Designing a minibinder against a mycobacterial Mce protein

The site on this Mce protein from Mycobacteriaceae posed a problem of mixed chemistry. Aromatic and aliphatic side chains on its helices and strands lay among charged residues and polar loops, and covering such a surface means burying the greasy parts without leaving polar groups short of partners.

Target sequence: MADDDDAAEPEIEQQESDEAGPSRGRSPIRSALGVGLATLVALTGLAGWTGYRVYDEHRNEQRHEAFLEVARQGAVNLTTIDYRKVDEDVARILDSASGTFHDDFQNRAKPFVDVVKQARSTSEGTVIDAGMESETADSAQVLVAVKVKSTVADGTPAEPRSWRMRVAVQKTGADEYKVSNVTFVP

Starting binder, 70 residues: ETLRRAIRELLEGPNPDAFMPVFANIADALEEAIASGDPDDEEAVRELARLFREFIEAWRERRRRRRRRR

A model of the two together, with the target as the first chain:
Amino acid sequence: MADDDDAAEPEIEQQESDEAGPSRGRSPIRSALGVGLATLVALTGLAGWTGYRVYDEHRNEQRHEAFLEVARQGAVNLTTIDYRKVDEDVARILDSASGTFHDDFQNRAKPFVDVVKQARSTSEGTVIDAGMESETADSAQVLVAVKVKSTVADGTPAEPRSWRMRVAVQKTGADEYKVSNVTFVP
Amino acid sequence: ETLRRAIRELLEGPNPDAFMPVFANIADALEEAIASGDPDDEEAVRELARLFREFIEAWRERRRRRRRRR
């Protein structure tokens, strides 16, 4: 009889390759907690990182689009004037204006209204294109191309004319953007 | 006359650029009405068109002077 049960039994008992699948007997609760906790932390960190990046990019795109839309609307407001309701048209321009542009336009609104009424002018502006020229976190310069069709006192409308305007937009609040300057671009 | 005064007040103010597209479009519309042969008061329409063109040219000349004064 060979003595095959002496040293091999104790040493195999610690090596027990035959129990690899179901025998996680050396503290499987602590290993499972460690793996579960590490996995949870990794998933939470990944979700947080991914959510932050999506949120940050979405906010930047929203601000970028807001600057463009306010610039487009400002150009339409300035080029769409009807002598029959020019006081309302002026109010709309002032509501969307800020800073010195607002104050300058307001101080000169009465002579502007007088000119439009005496000419019996009706104009309608349509945005052809708008492009961001420059942008910061709280301001932008937008080039807006508008096509303006004008009529005097029920006459035949003139051929539409294209105008290029540089519209400065300022962020004046968390969700508030206003036109702060307009320059005519030749 | 009162219109001329109103337009001068707009041009002498600090930011006439905001009004120039409207004035240019009014001038274009007046000239188109004349060209169409509309039998309305053509003489008054011609005078208004001349007035707006005059102020537009004055505004353009002032811009050139400000740029060249340097």

All structures and outcomes here were computed, with each effect reflecting how favorable a modelled interface looked, and none was measured. The starting binder had no reliable predicted position on the target. Each round introduced mutations into the best design so far and was judged against it.

Round 1. L3→K and L10→N in the binder's first helix, with E32→R in its second, weakened predicted binding. Two leucines became polar and one charge was reversed. Losing hydrophobic surface may have been the cost, but neither version docked reliably, so no contact could be blamed. The starting design was kept.

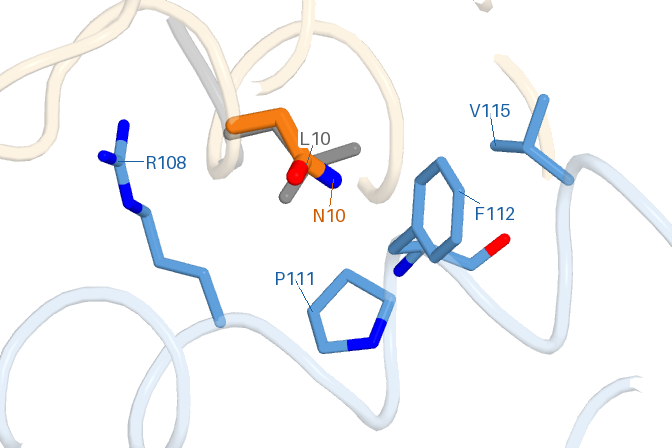
L10→N near target R108, P111, F112 and V115, with the old side chain gray, the new one orange and target residues blue. Dashes in these pictures mark polar contacts in a single prediction; the text counts only contacts that most of the models share.

Round 2. L3→V in the first helix and P16→I at the start of the second left predicted binding about the same. The first shortened a hydrophobic side chain, and the second replaced a rigid proline with a branched one. The binder's placement remained uncertain, and neither was retained.

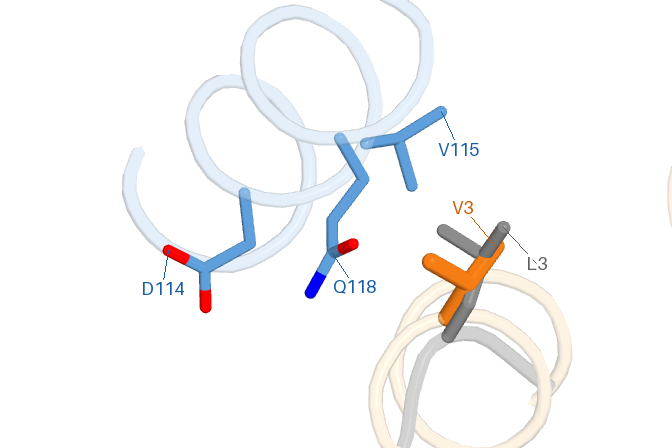
L3→V near target D114, V115 and Q118.

Round 3. With F19→M and V22→K, both in the second helix, the design underperformed in silico and was dropped. An aromatic ring gave way to a flexible chain, and a valine to a charge. Either might have spoiled a hydrophobic face, though the models were too uncertain to show it.

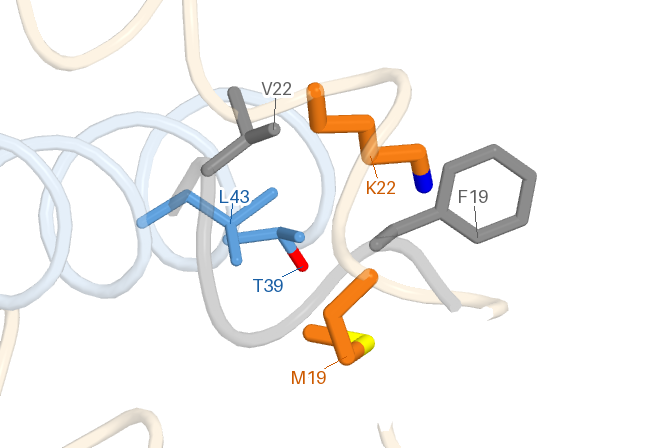
F19→M and V22→K with target T39 and L43, the old binder laid onto the new pose.

Round 4. A33→L, late in the second helix, was predicted to be harmless. The added hydrophobic bulk brought no advantage and did not settle the binder on the target, so the alanine stayed.

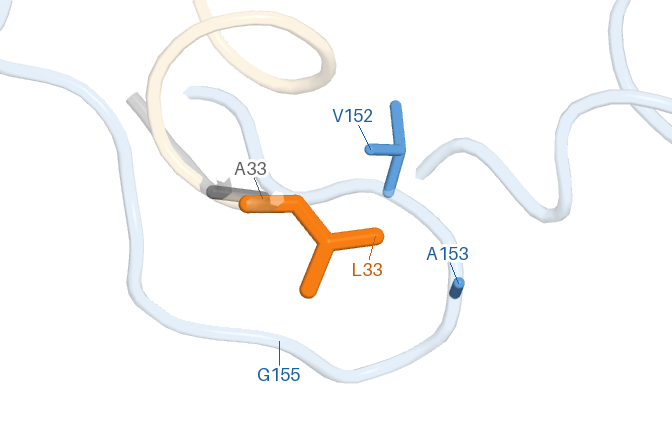
A33→L near target V152, A153 and G155.

Round 5. T2→A made no real difference to predicted binding. Alanine generally suits a helix better than threonine, but this change at the start of the first helix left the docking unresolved and was not kept.

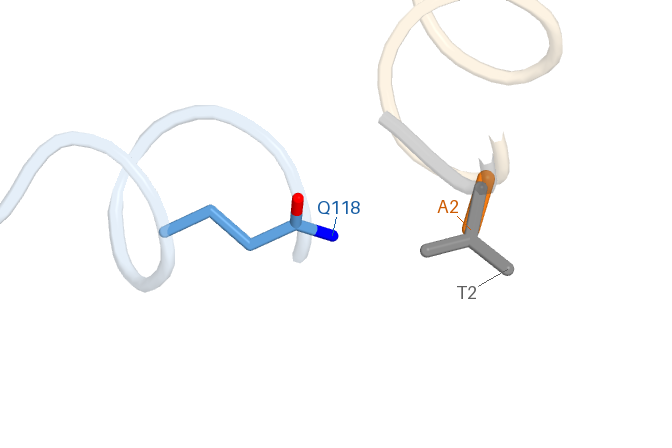
T2→A near target Q118.

Round 6. A18→Q and A24→G together performed about as well as the starting design in silico. One alanine of the second helix became longer and polar, while the other lost its methyl group. There was still no dependable interface to interpret, and both were set aside.

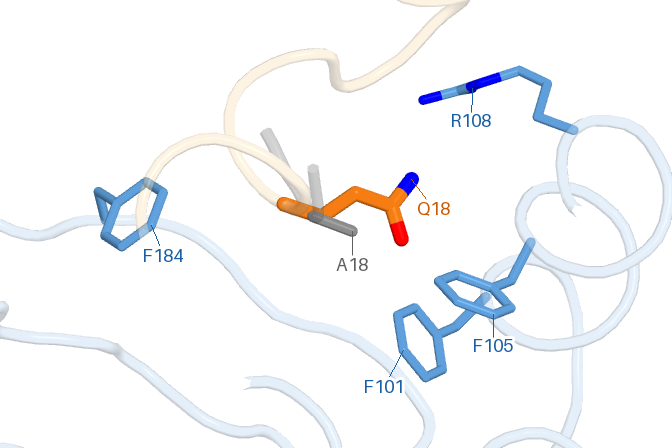
A18→Q near target F101, F105, R108 and F184.

Round 7. L3→W, L10→A and D17→H gave a poorer predicted binder. The first helix gained a large ring at one position and lost most of a side chain at another, while the second helix lost a negative charge. The uncertain models could not separate these effects, and all three were discarded.

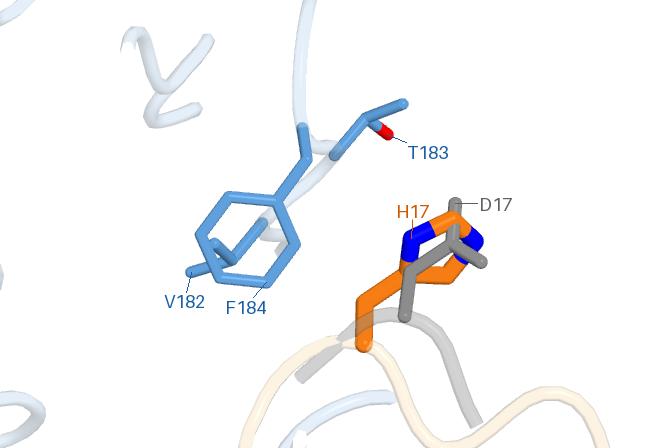
D17→H near target V182, T183 and F184.

Round 8. L30→Q and E32→R, which made the end of the second helix more polar and more positive, had little effect on predicted binding. No clear docking emerged, and neither was kept. E32→R had also appeared in round 1, so this result hinted that the leucine substitutions were behind that loss.

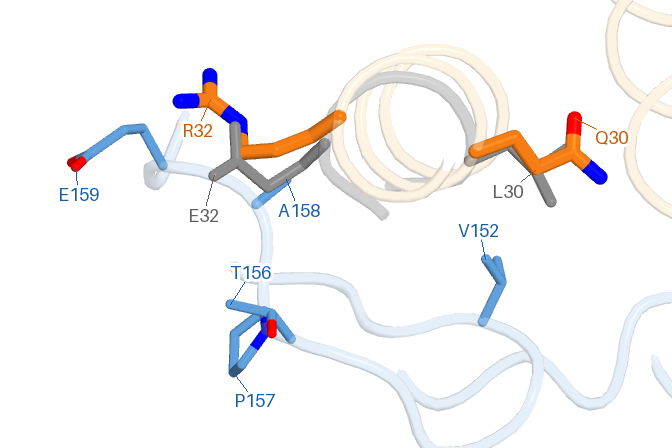
E32→R and L30→Q near target V152, T156, P157, A158 and E159.

Round 9. R63→M was predicted to be neither helpful nor harmful. It removed one charge from the arginine-rich end of the third helix while preserving a long side chain. The binder's position stayed in doubt, and the arginine remained.

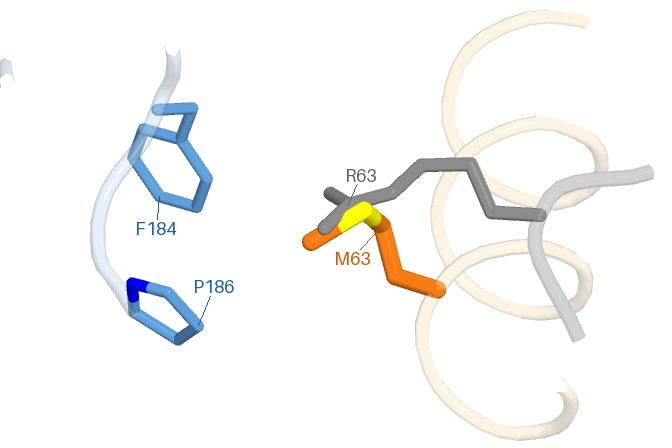
R63→M near target F184 and P186.

Round 10. F19→A and I26→Y were together predicted to weaken binding and were rejected. The second helix lost one ring and gained a more polar one two turns along. Both variants lacking F19 had now fared worse, suggesting that it mattered, although each carried a second mutation and neither docked reliably.

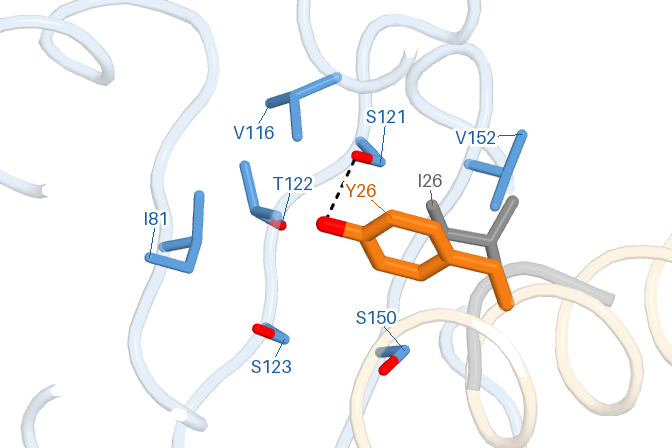
I26→Y near target I81, V116, S121, S150 and V152.

Round 11. D28→S and A29→L in the second helix, with F52→Y in the third, underperformed in silico. They removed a carboxylate, enlarged a small side chain and added a hydroxyl to a ring. No trustworthy contacts were available to explain the loss, and the starting sequence remained the best design so far.

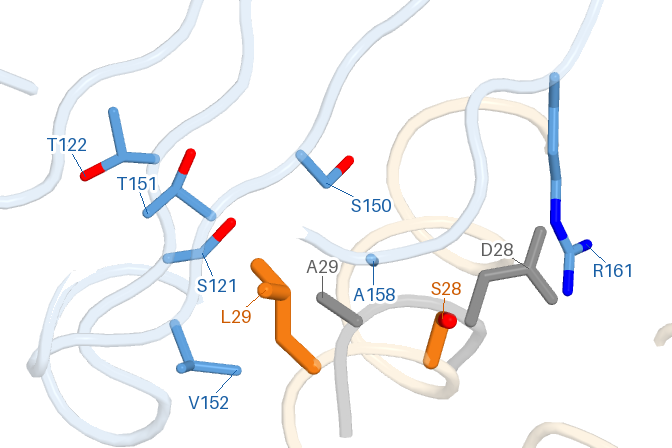
A29→L and D28→S near target S150, T151, V152, A158 and R161.

Round 12. E9→R in the first helix and A24→V in the second made a better predicted binder, and both were carried forward. The binder now took up a well-defined position. Its R9 lay against target P111, and its V24 against target R161 and W163. Valine offers more nonpolar surface than alanine to a tryptophan ring and an arginine's aliphatic stem, while the stem of R9 could similarly cover the proline. Either or both may have helped to anchor the binder.

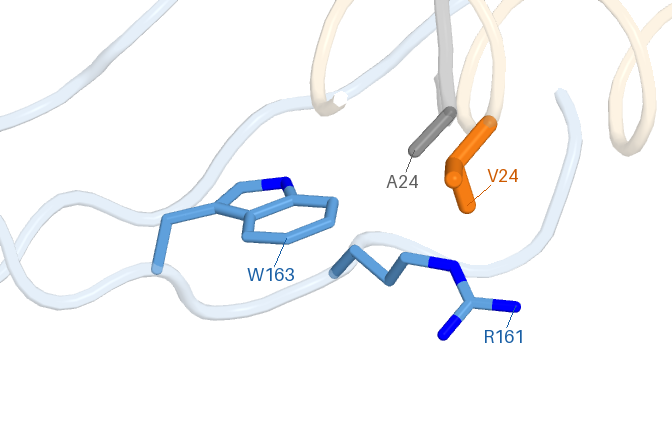
A24→V near target R161 and W163.

Round 13. A6→N, N25→G and D38→E strengthened predicted binding by a large margin, and all were kept. In the first helix, N6 rested on target P111 as the alanine had. In the second, N25 had hydrogen-bonded to target W163, whereas G25 only grazed target S150. In the loop beyond, D38 had made no steady contact, but E38 packed against target G155 and hydrogen-bonded to T156, including its backbone.

Elsewhere, binder L10 gained packing on target R108, binder N15 a hydrogen bond to target N181, and binder D17 contact with target T183. Binder P14 lost its backbone hydrogen bond to R108, and binder A29 left S150. Glutamate's extra reach and glycine's small size may have let the binder reseat itself, but no mutation could be credited alone.

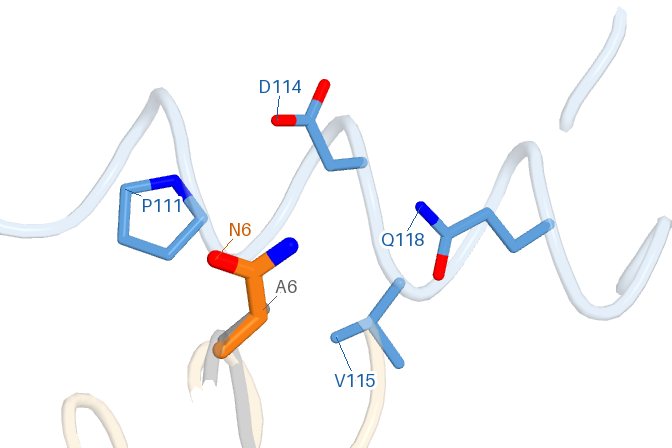
A6→N near target P111, D114, V115 and Q118.

Round 14. L10→Y, D28→Q and A29→V gave a much poorer predicted binder, which was discarded. Binder L10 had packed on target R108, P111 and F112, and tyrosine lost the proline contact. Binder D28 had formed a salt bridge with target R161. Glutamine replaced this with hydrogen bonds to R161 and the target's E159 backbone, plus packing on A158. Binder V29 added target S150 and A158 to the alanine's contacts with T151 and V152.

Other contacts shifted too: binder F19 exchanged target R108 for I93, and binder L30 and E32 lost target V152 and T156, respectively. Binder N6 gained a hydrogen bond to target Q118, and binder F23 reached target F112. The new contacts evidently did not compensate, perhaps because the charge pair was gone or the bulkier residues displaced the helices.

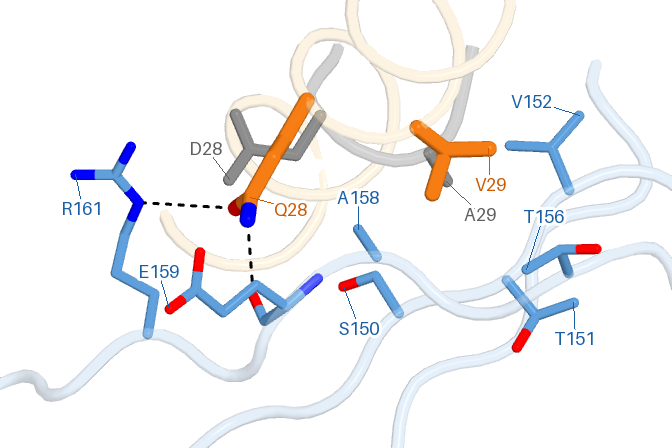
A29→V and D28→Q near target S150, T151, V152, A158, E159 and R161.

Round 15. L10→I alone was predicted to strengthen binding and was carried forward. Isoleucine touched the same target residues as leucine, R108, P111 and F112, while binder F23 gained packing on F112. With size and hydrophobicity unchanged, the different branching probably fitted this patch better. A preference for a medium aliphatic residue was also consistent with the losses seen with asparagine, alanine and tyrosine here, although those had all come with other mutations.

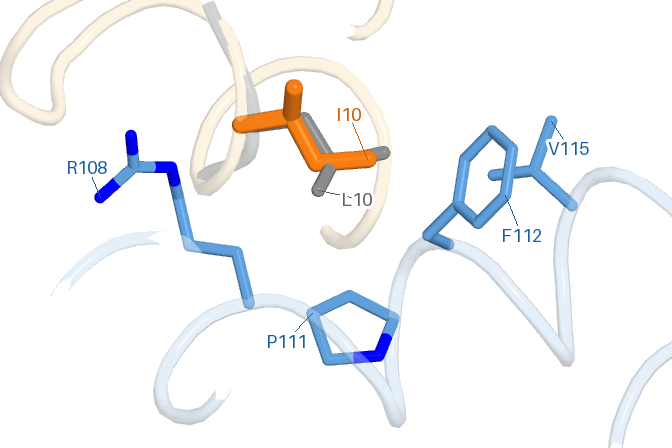
L10→I near target R108, P111, F112 and V115.

Round 16. With E1→S and E32→A, the design outperformed its parent in silico and became the best design so far. The binder's first residue made no steady target contact in either form. In the second helix, E32 had lain against target T156 and A158, whereas alanine touched only A158, and binder E38 gained packing on T156. The smaller residue may have made room for E38 or eased repulsion between the two glutamates, though a contribution from S1 could not be excluded.

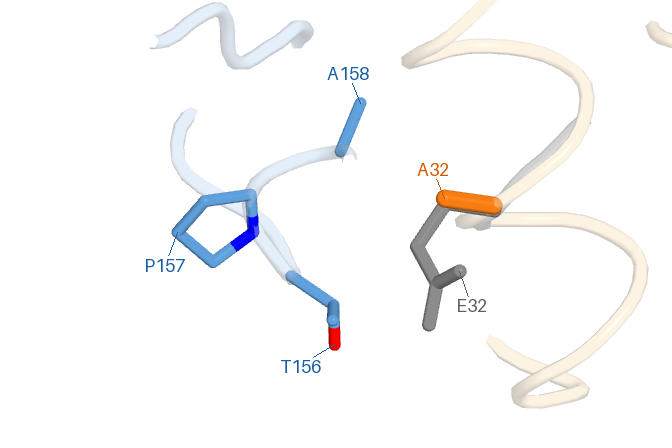
E32→A near target T156, P157 and A158.

Round 17. N6→R left predicted binding essentially unchanged and was not kept. Arginine preserved the asparagine's packing on target P111 and added packing and a salt bridge with target D114, plus a hydrogen bond to target Q118. Binder A29 also regained target S150. These additions did not explain the flat result, although polar contacts often gain little over the interactions with water that they replace.

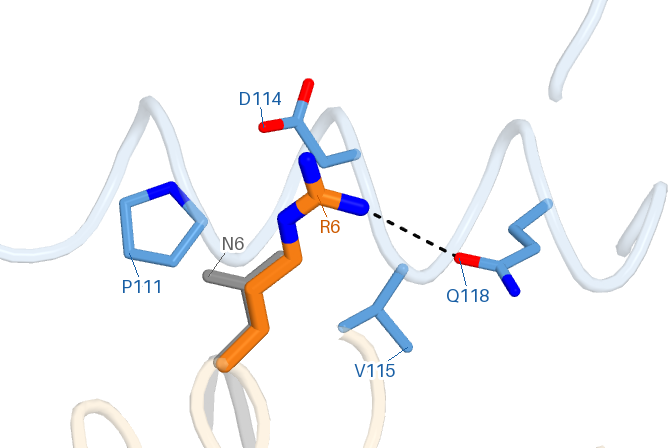
N6→R near target P111, D114, V115 and Q118.

Round 18. N15→S and A33→L were together predicted to be harmless, and neither was retained. In the binder's first loop, N15 had hydrogen-bonded to target N181, while serine only brushed N181 and D104. Binder L33 reached target G155, where alanine had made no steady contact. Binder I26 gained target V152, but binder E38 lost its packing on T156. The gains and losses may have cancelled, or each may have been minor.

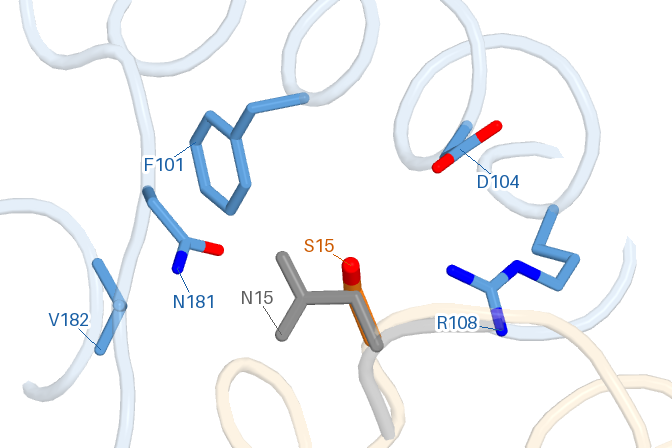
N15→S near target F101, D104, R108, N181 and V182.

The best design overall came from round 16. It carried E1→S, A6→N, E9→R, L10→I, A24→V, N25→G, E32→A and D38→E, and was a far better predicted binder than the start, with a confidently modelled interface.

Final binder: STLRRNIRRILEGPNPDAFMPVFVGIADALEAAIASGEPDDEEAVRELARLFREFIEAWRERRRRRRRRR

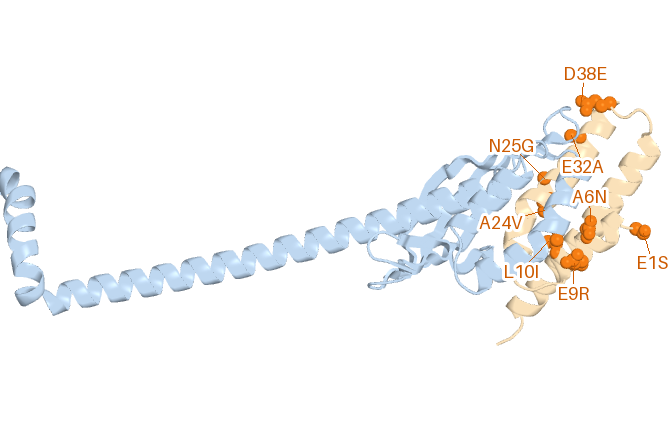
The whole final complex, with the target pale blue, the binder pale orange and side chains that differ from the start as orange spheres.

For this target, the predictions favored broad hydrophobic coverage. Binder L3, I7, I10, A18, F19, V22 and F23 covered the helical patch around target F101, F105, P111, F112 and V115, with isoleucine at position 10 the one improvement isolated by a single mutation. Binder P21 and V24 met target W163, while I26, A29 and L30 extended the interface toward target S121 and V152. From the third helix, F52 and W59 packed on target V115 and F184, respectively.

Around that core, the favored design had small residues at binder positions 25, 29 and 32, an aspartate at 28 paired with target R161, and a glutamate at 38 reaching target T156. Binder D17 and R63 hydrogen-bonded to the target's F184 backbone. Binder R53 and R60 lay close to the like-charged R161, a possible liability that went untested.

The predictions argued against polar, very small or aromatic replacements at binder position 10, against removing F19, and against neutralizing D28 while enlarging A29, although all of these came from combined mutations. An extra salt bridge from position 6 brought no predicted benefit, suggesting that close fit mattered more here than additional polar contacts.